Mutations in a minibinder against a Paramecium jacalin-type lectin domain-containing protein

Target sequence: MHAVPEHVTIGLPREGLSTFDDKTELAKHPAPYRIKEIEVQYTDEHIIGTVFKYADAKGHTIEGHDIEKFKPFGHLLGKVHKKHFKIDDDDEILEISGHAGARINELKFKTYRGKEESFGVKNGVHFVYSFPGHTFGAVSGGYEKHLDFIRIHVNELPPAKHHLKVIIIKS

Starting binder sequence: MLTKEEKEEVFEQSIEFLKERGITFNENSPPVTGVLMISGKPYEVTFRMEDPNTLTIEVKEIKQ

Computed backbone of the complex, before any changes:
């Protein structure tokens, strides 16, 4: 019904943040790109960072910005946990949801093949982004002590993935 | 009512059912009916396109 946006923003951009744009590194590699793995870095109370990993047209893995590696205060936040979510080669991300307020508090990913993983805690305002026939691509964002926002491109499913449908089970 | 575990089983088996038979769907595809064994019970499943990007799987237990 409504036009599909080119990108969505989760969380709140503000002045003074350290920022990243994974397109900078991706541009050195042959397009198209897909998200193949997501690492989320967190403490008991907050999501502090991410690493998005991509596959290029030749299947090479490109590592996006590793927020924890570049934070001046990372070791001062106490023990940081890391959790990974892989997106199988025959699958794609269908939905990104979670909770956000002044910062991103929860991120949840669901795939067309029904795989899902949640990171963080339910605190703040609920958000849901899902665009059937599409998936998510290159990520940019901003952070300080914690992950403040991410901005994610929305791409049409590649032709080889047009068989991926939103599945609804009625019983 | 299907449990969460049974719905996951339907989801996975449906993908395999369609893959094994080489069945793909577009907006003009007619419904396809098959039988899946879910948790040891037979179910009639009907695959139906709702819109160009959405496939509905109607699941009905076969009572015997």
């Amino acid at each position: 019904m409504h036009a599909v946006p080119e990108h969505v923003t989760i969380g709140l951009p503000r002045e003074g943040l350290s920022t990243f744009d994974d397109k900078t590194e991706l541009a050195k590699h042959p397009a198209p790109y897909r998200i193949k793995e997501i690492e989320v870095q967190y403490t008991d109370e907050h999501i502090i960072g991410t690493v998005f990993k991509y596959a290029d047209a030749k299947g090479h893995t490109i590592e996006g910005h590793d927020i924890e590696k570049f934070k001046p205060f990372g070791h001062l936040l106490g023990k940081v946990h890391k959790k990974h979510f892989k997106i199988d080669d025959d699958d794609e991300i269908l939905e990104i949801s979670g909770h956000a307020g002044a910062r991103i508090n929860e991120l949840k990913f669901k795939t067309y093949r029904g795989k899902e993983e949640s990171f963080g805690v339910k605190n703040g305002v609920h958000f849901v982004y899902s665009f059937p026939g599409h998936t998510f691509g290159a990520v940019s964002g901003g952070y300080e002590k914690h992950l403040d926002f991410i901005r994610i491109h929305v791409n049409e499913l590649p032709p080889a993935k047009h068989h991926l449908k939103v599945i609804i089970i009625k019983s | 009512m299907l449990t969460k575990e049974e719905k996951e089983e339907v989801f996975e088996q449906s993908i395999e059912f369609l893959k094994e038979r080489g069945i793909t769907f577009n907006e003009n595809s007619p419904p396809v009916t098959g039988v899946l064994m879910i948790s040891g019970k037979p179910y009639e499943v009907t695959f139906r396109m709702e819109d160009p990007n959405t496939l509905t799987i109607e699941v009905k237990e076969i009572k015997q």

All structures and effects on binding here are computed rather than measured, and reflect a prediction model's judgment of each interface.

1. What happens on changing binder leucine 2 to glutamine? Result: Predicted affinity is much lower. Leu2, in the loop before the first helix, rests against the target's terminal Ser171, whereas Gln2 finds no lasting contact. A nonpolar side chain probably secures this end of the interface better than a polar amide. The starting design remains the incumbent.

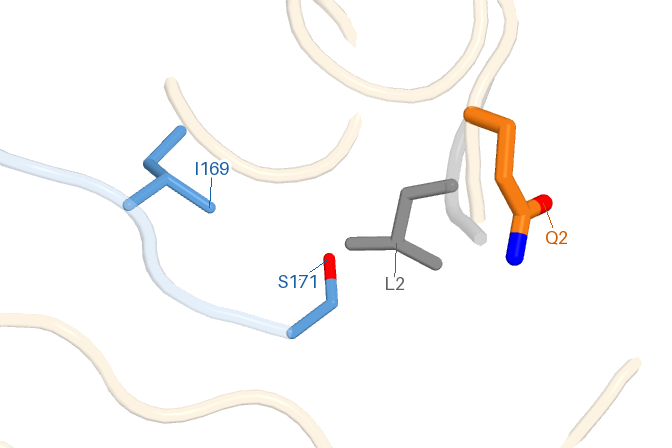
Binder leucine 2 to glutamine near target Ile169 and Ser171, with the old side chain gray, the new one orange and target residues blue. Each close-up shows one of several predicted models, with close polar atoms joined by dashes; the text counts only contacts that most of the models share.

2. How does the design fare with glutamate 50 to serine, in the binder's second strand? Result: It has much lower predicted affinity and is dropped. Glu50 only grazes target Lys170, yet with serine the binder cannot be placed reliably. Losing a negative charge near a lysine may matter, but so faint a contact does not explain so large an effect.

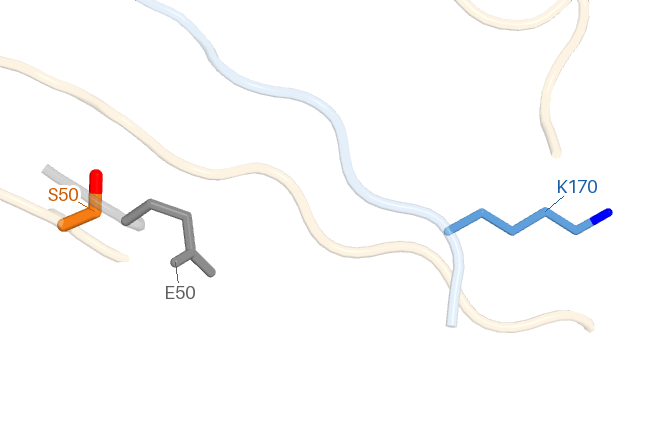
Binder glutamate 50 to serine, shown with target Lys170.

3. What comes of combining phenylalanine 11 to leucine, methionine 49 to leucine and threonine 56 to glutamate? Result: Predicted affinity is essentially unchanged, so the incumbent stays. On the binder's first helix, Phe11 covers target Arg113, Gly114, Ile167 and Ile169, while the smaller Leu11 reaches only Ile167. On the binder's strands, Leu49 still meets target Lys165 and Glu56 still meets target Lys170. The aromatic ring seems dispensable, though the mutations could offset one another.

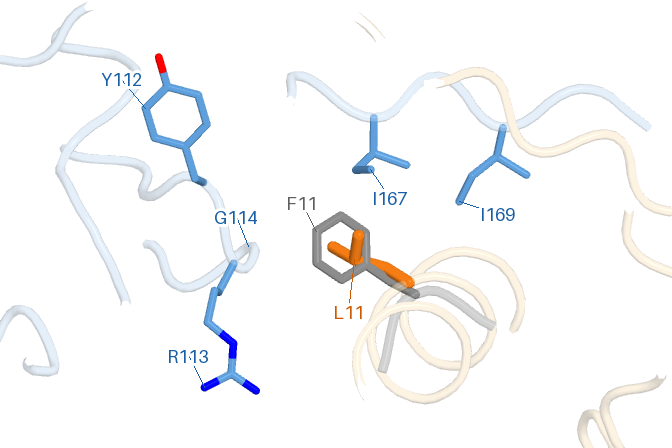
Binder phenylalanine 11 to leucine among target Tyr112, Arg113, Gly114, Ile167 and Ile169.

4. What about phenylalanine 11 to asparagine, with threonine 56 to valine and isoleucine 57 to valine? Result: Predicted affinity is much higher, and this design becomes the incumbent. Binder Asn11 gives up target Ile169 but keeps Arg113, Gly114 and Ile167, and its amide hydrogen bonds to the backbone of target Tyr112, which a phenyl ring cannot do. In the binder's third strand, Val56 still lies against target Lys170, and Val57 loses contact with target Ile167 while retaining its backbone bonds to Ile168 and Lys170. Binder Lys4, Lys7 and Glu12 newly meet target Glu116, Ile169 and Arg113, respectively. A more closely seated helix is a plausible cause, but no single mutation can be credited.

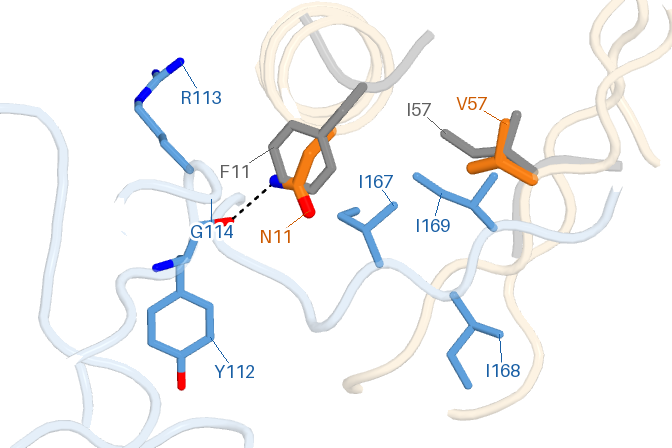
Binder phenylalanine 11 to asparagine and isoleucine 57 to valine, with target Tyr112, Arg113, Gly114 and Ile167 to Ile169.

5. What does glutamate 8 to arginine do in the binder's first helix? Result: The design has higher predicted affinity and takes over as the incumbent. Glu8 sits near target Glu116, pairing two negative charges. Arg8 removes that pairing and lies against target Gly114. Relief of repulsion and the added contact probably both help.

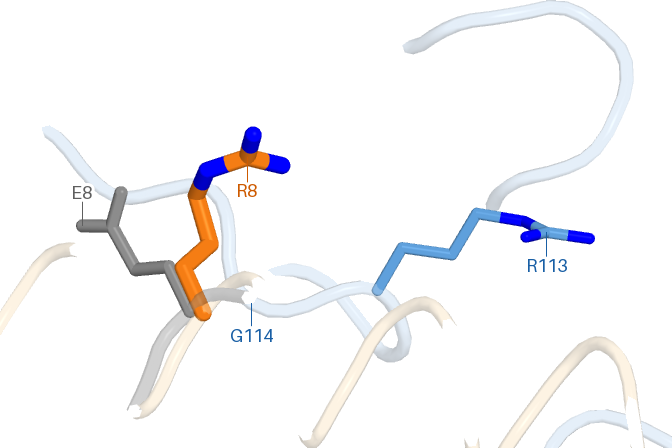
Binder glutamate 8 to arginine beside target Arg113 and Gly114.

6. What follows from arginine 8 to glutamate, asparagine 11 to aspartate and leucine 18 to valine, all in that helix? Result: Predicted affinity is far lower, and the incumbent stands. In the incumbent, these binder positions meet target Gly114, the Tyr112 backbone and Ile167, and Lys165, respectively. The new design has no dependable placement, so its contacts are unknown. Glu8 may restore the repulsion with target Glu116, Asp11 lacks the amide's hydrogen bond donor, and Val18 has a shorter reach.

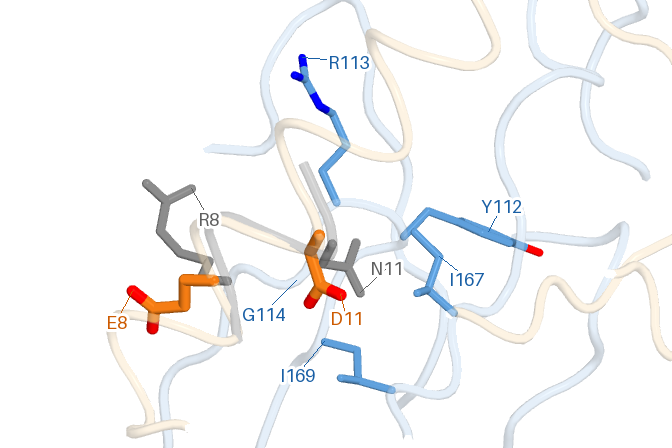
Binder asparagine 11 to aspartate and arginine 8 to glutamate, with target Tyr112, Arg113, Gly114, Ile167 and Ile169.

7. How does isoleucine 15 to valine, in the same helix, compare? Result: Much lower predicted affinity rules it out. Binder Ile15 nestles among target Arg113, Leu164 and Ile167, but Val15, one carbon smaller, touches only Arg113. Binder Glu12, Ser14 and Leu18 also lose packing, despite new contacts at Asn11 and Thr54. Isoleucine appears to anchor the helix by filling this largely nonpolar patch.

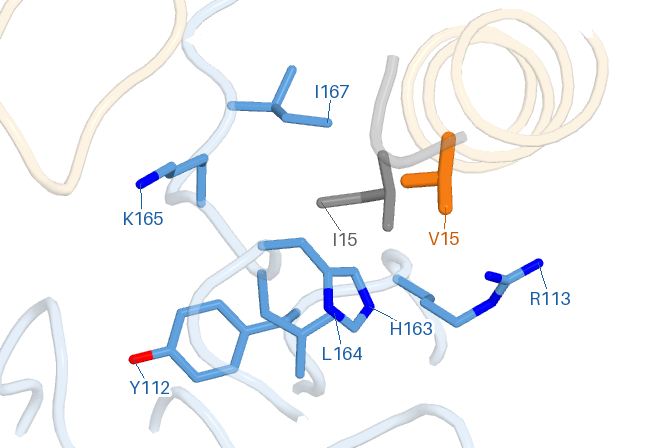
Binder isoleucine 15 to valine among target Tyr112, Arg113, His163, Leu164, Lys165 and Ile167.

8. What is the effect of lysine 7 to histidine, asparagine 11 to glutamate and isoleucine 15 to methionine? Result: The design is set aside with far lower predicted affinity. The original binder side chains hold the helix against target Ile169, the Tyr112 backbone and the patch around Leu164 and Ile167. With the replacements, the complex is too uncertain to read. Glutamate's charge or methionine's unbranched shape may fit poorly, but the mutations cannot be separated.

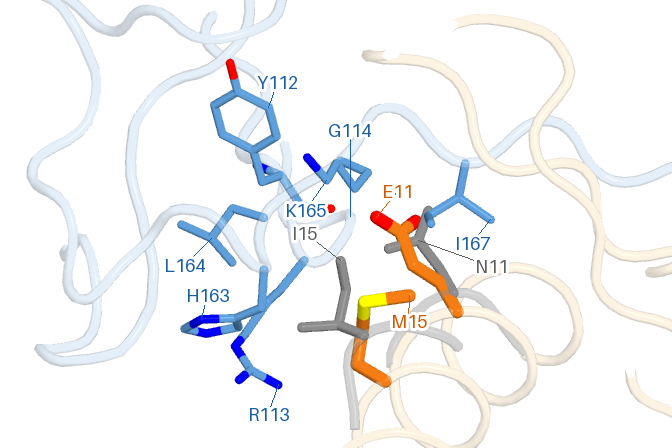
Binder isoleucine 15 to methionine and asparagine 11 to glutamate, laid onto the incumbent's pose, with target Tyr112 to Gly114, His163 to Lys165 and Ile167.

9. What if the binder takes serine 14 to arginine, methionine 49 to isoleucine and asparagine 53 to glycine? Result: Predicted affinity is much lower, and none is kept. Arg14 retains serine's contact with target Ile167, reaches Lys165 and hydrogen bonds to the His163 backbone. However, Ile49 only skims target Lys165, where methionine sat firmly, and Gly53, in a loop, keeps its backbone bond to target Val166 but loses Pro132. Binder Ile15 also leaves target Leu164 and Ile167. These losses seem to outweigh the gains, which include a salt bridge from binder Lys4 to target Glu116.

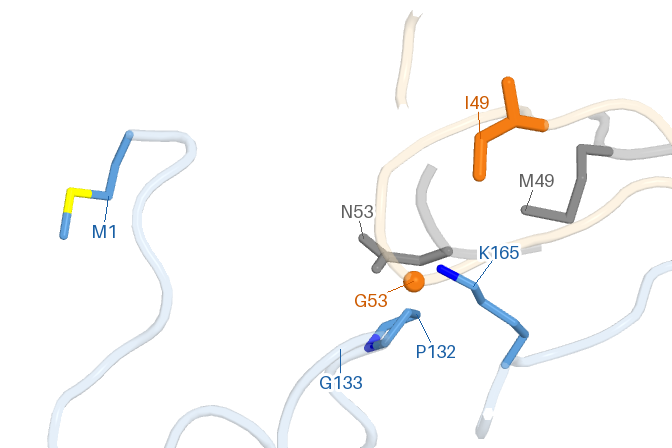
Binder asparagine 53 to glycine and methionine 49 to isoleucine, with target Met1, Pro132, Gly133 and Lys165.

10. Where do lysine 7 to leucine, glutamate 16 to tyrosine and leucine 18 to serine leave the design? Result: Predicted affinity is lower than the incumbent's, so the incumbent is retained. Binder Leu7 meets target Ile169 as lysine did. Tyr16 avoids glutamate's like-charge approach to target Asp90, but forfeits its salt bridge to Arg113 and finds no stable partner. Small, polar Ser18 loses leucine's contact with target Lys165. Either loss could account for the decline.

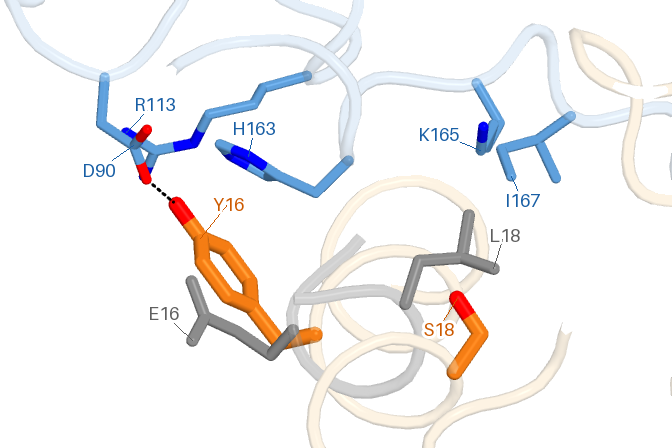
Binder leucine 18 to serine and glutamate 16 to tyrosine, with target Asp90, Arg113, His163, Lys165 and Ile167.

11. What does the prediction make of glutamate 12 to arginine, in the binder's first helix? Result: Predicted affinity is far lower, and Glu12 stays. Glutamate lies against target Arg113 and forms a salt bridge with it, whereas Arg12 puts positive charge beside positive charge. Binder Ser14, Leu18 and Met49 lose contacts too, suggesting that repulsion shifts the binder.

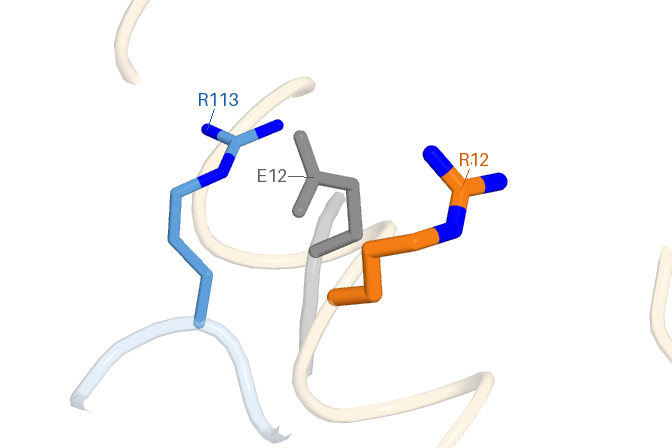
Binder glutamate 12 to arginine next to target Arg113.

12. And glutamate 12 to alanine? Result: Predicted affinity is lower, and the incumbent holds. Binder Ala12 cannot form the salt bridge and scarcely reaches target Arg113. The penalty is milder than with arginine, which suggests that losing the attraction has a cost and introducing repulsion adds to it.

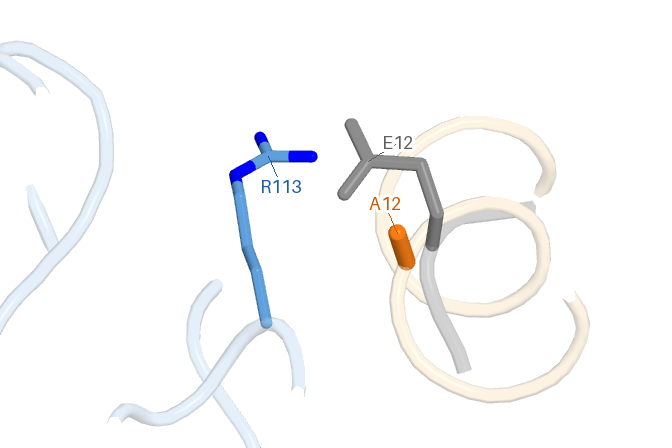
Binder glutamate 12 to alanine next to target Arg113.

13. How does valine 57 to alanine play out in the binder's third strand? Result: The design shows lower predicted affinity and is not adopted. The backbone bonds to target Ile168 and Lys170 survive, so direct contacts do not explain the change. Elsewhere, binder Ser14, Leu18 and Met49 lose contacts while Asn11, Asn53 and Thr54 gain some. Branched valine favors strands more than alanine does and may better support the binder's shape.

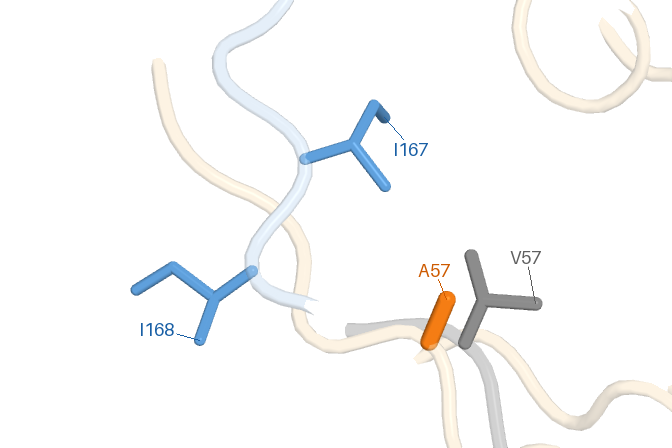
Binder valine 57 to alanine beside target Ile167 and Ile168.

14. What does methionine 49 to leucine do by itself? Result: Predicted affinity is lower, so Met49 remains. Methionine reaches target Lys165 from the binder's second strand, and Leu49 makes no consistent contact. Binder Ser14, Leu18 and Lys19 also lose contacts, while Asn53, Thr54 and Leu55 gain some. Leucine did reach Lys165 in design 3, so methionine's advantage may depend on the surrounding residues.

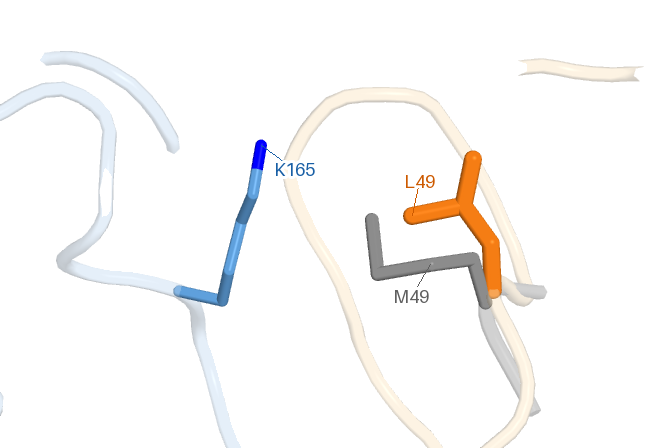
Binder methionine 49 to leucine beside target Lys165.

15. What about arginine 8 to methionine, asparagine 11 to aspartate and glutamate 16 to alanine together? Result: Much lower predicted affinity leaves the incumbent in place. Binder Met8 loses target Gly114. Asp11 lacks the bond to the target's Tyr112 backbone and only brushes Ile167 and Ile169. Ala16 loses the salt bridge to target Arg113, as does the unchanged binder Glu12. The helix appears to loosen its hold, with no one mutation clearly responsible.

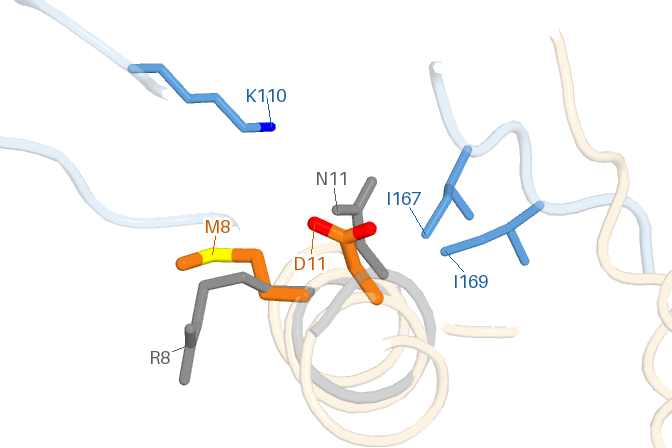
Binder asparagine 11 to aspartate and arginine 8 to methionine, with the old binder laid onto the new pose and target Lys110, Ile167 and Ile169 drawn.

16. What happens with asparagine 11 to tyrosine, isoleucine 15 to alanine and methionine 49 to phenylalanine? Result: Predicted affinity is far lower, and the design is discarded. Binder Tyr11 spreads over target Gly114, Ile167 and Ile169 but does not bond to the Tyr112 backbone. Ala15 keeps only target Arg113, losing Leu164 and Ile167 as valine did, while Phe49 still meets target Lys165. Given design 7, shrinking position 15 could be enough to explain the drop.

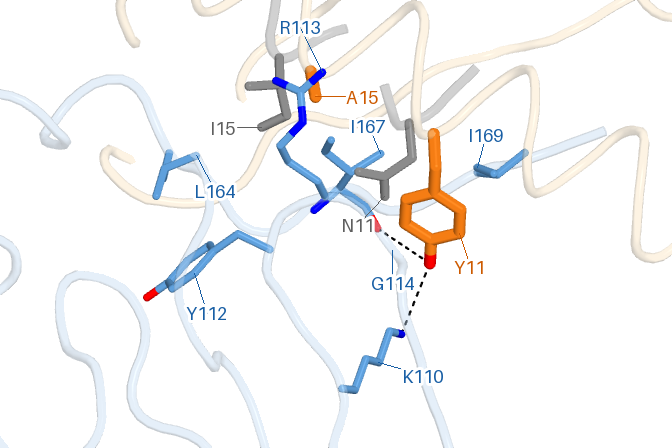
Binder asparagine 11 to tyrosine and isoleucine 15 to alanine, with target Lys110, Tyr112 to Gly114, Leu164, Ile167 and Ile169.

17. How do lysine 4 to arginine, glutamate 12 to alanine and glutamate 58 to lysine fare? Result: Predicted affinity is much lower, and the incumbent is unchanged. Binder Lys4 and Glu58 lie just within reach of target Glu116 and Lys170, respectively, while Glu12 forms its salt bridge with Arg113. The new design has no reliable bound position. Ala12 alone costs less, so the other mutations probably contribute, perhaps through repulsion between binder Lys58 and target Lys170.

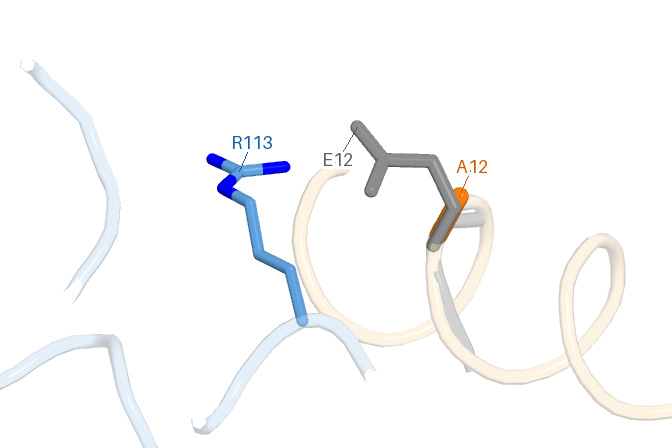
Binder glutamate 12 to alanine, laid onto the incumbent's pose beside target Arg113.

The best overall is design 5, which carries glutamate 8 to arginine, phenylalanine 11 to asparagine, threonine 56 to valine and isoleucine 57 to valine. Its interface is confidently modelled, and its predicted affinity is much higher than the starting design's.

Final binder sequence: MLTKEEKREVNEQSIEFLKERGITFNENSPPVTGVLMISGKPYEVTFRMEDPNTLVVEVKEIKQ

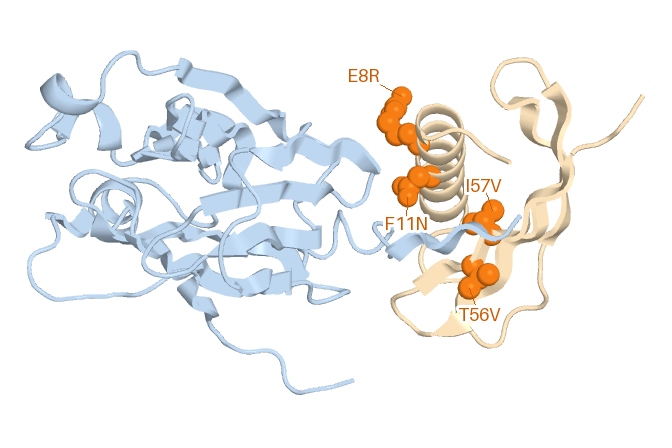
The whole final complex, with the target pale blue, the binder pale orange and side chains that differ from the start as orange spheres.

What does this target want from a binder? The predictions favor a strand paired with its terminal strand and a helix alongside. Binder Asn53, Leu55, Val57 and Val59 supply backbone hydrogen bonds along target Val166, Ile168 and Lys170, and position 57 does better with valine than alanine. On the helix, they favor Ile15 against target Leu164 and Ile167, Glu12 opposite Arg113, and arginine over glutamate at position 8, near Gly114 and Glu116. A neutral amide at binder position 11 and an acid at 16 also look suitable, although neither is tested alone. Long nonpolar side chains, binder Leu18 and Met49, cover target Lys165, with only Met49 tested alone.

The predictions disfavor shrinking binder position 15, putting positive charge at 12, and replacing Leu2 with glutamine or Glu50 with serine, the latter two tested only in the starting design. Every design with an acid at binder position 11 also has much lower predicted affinity, though always alongside other mutations.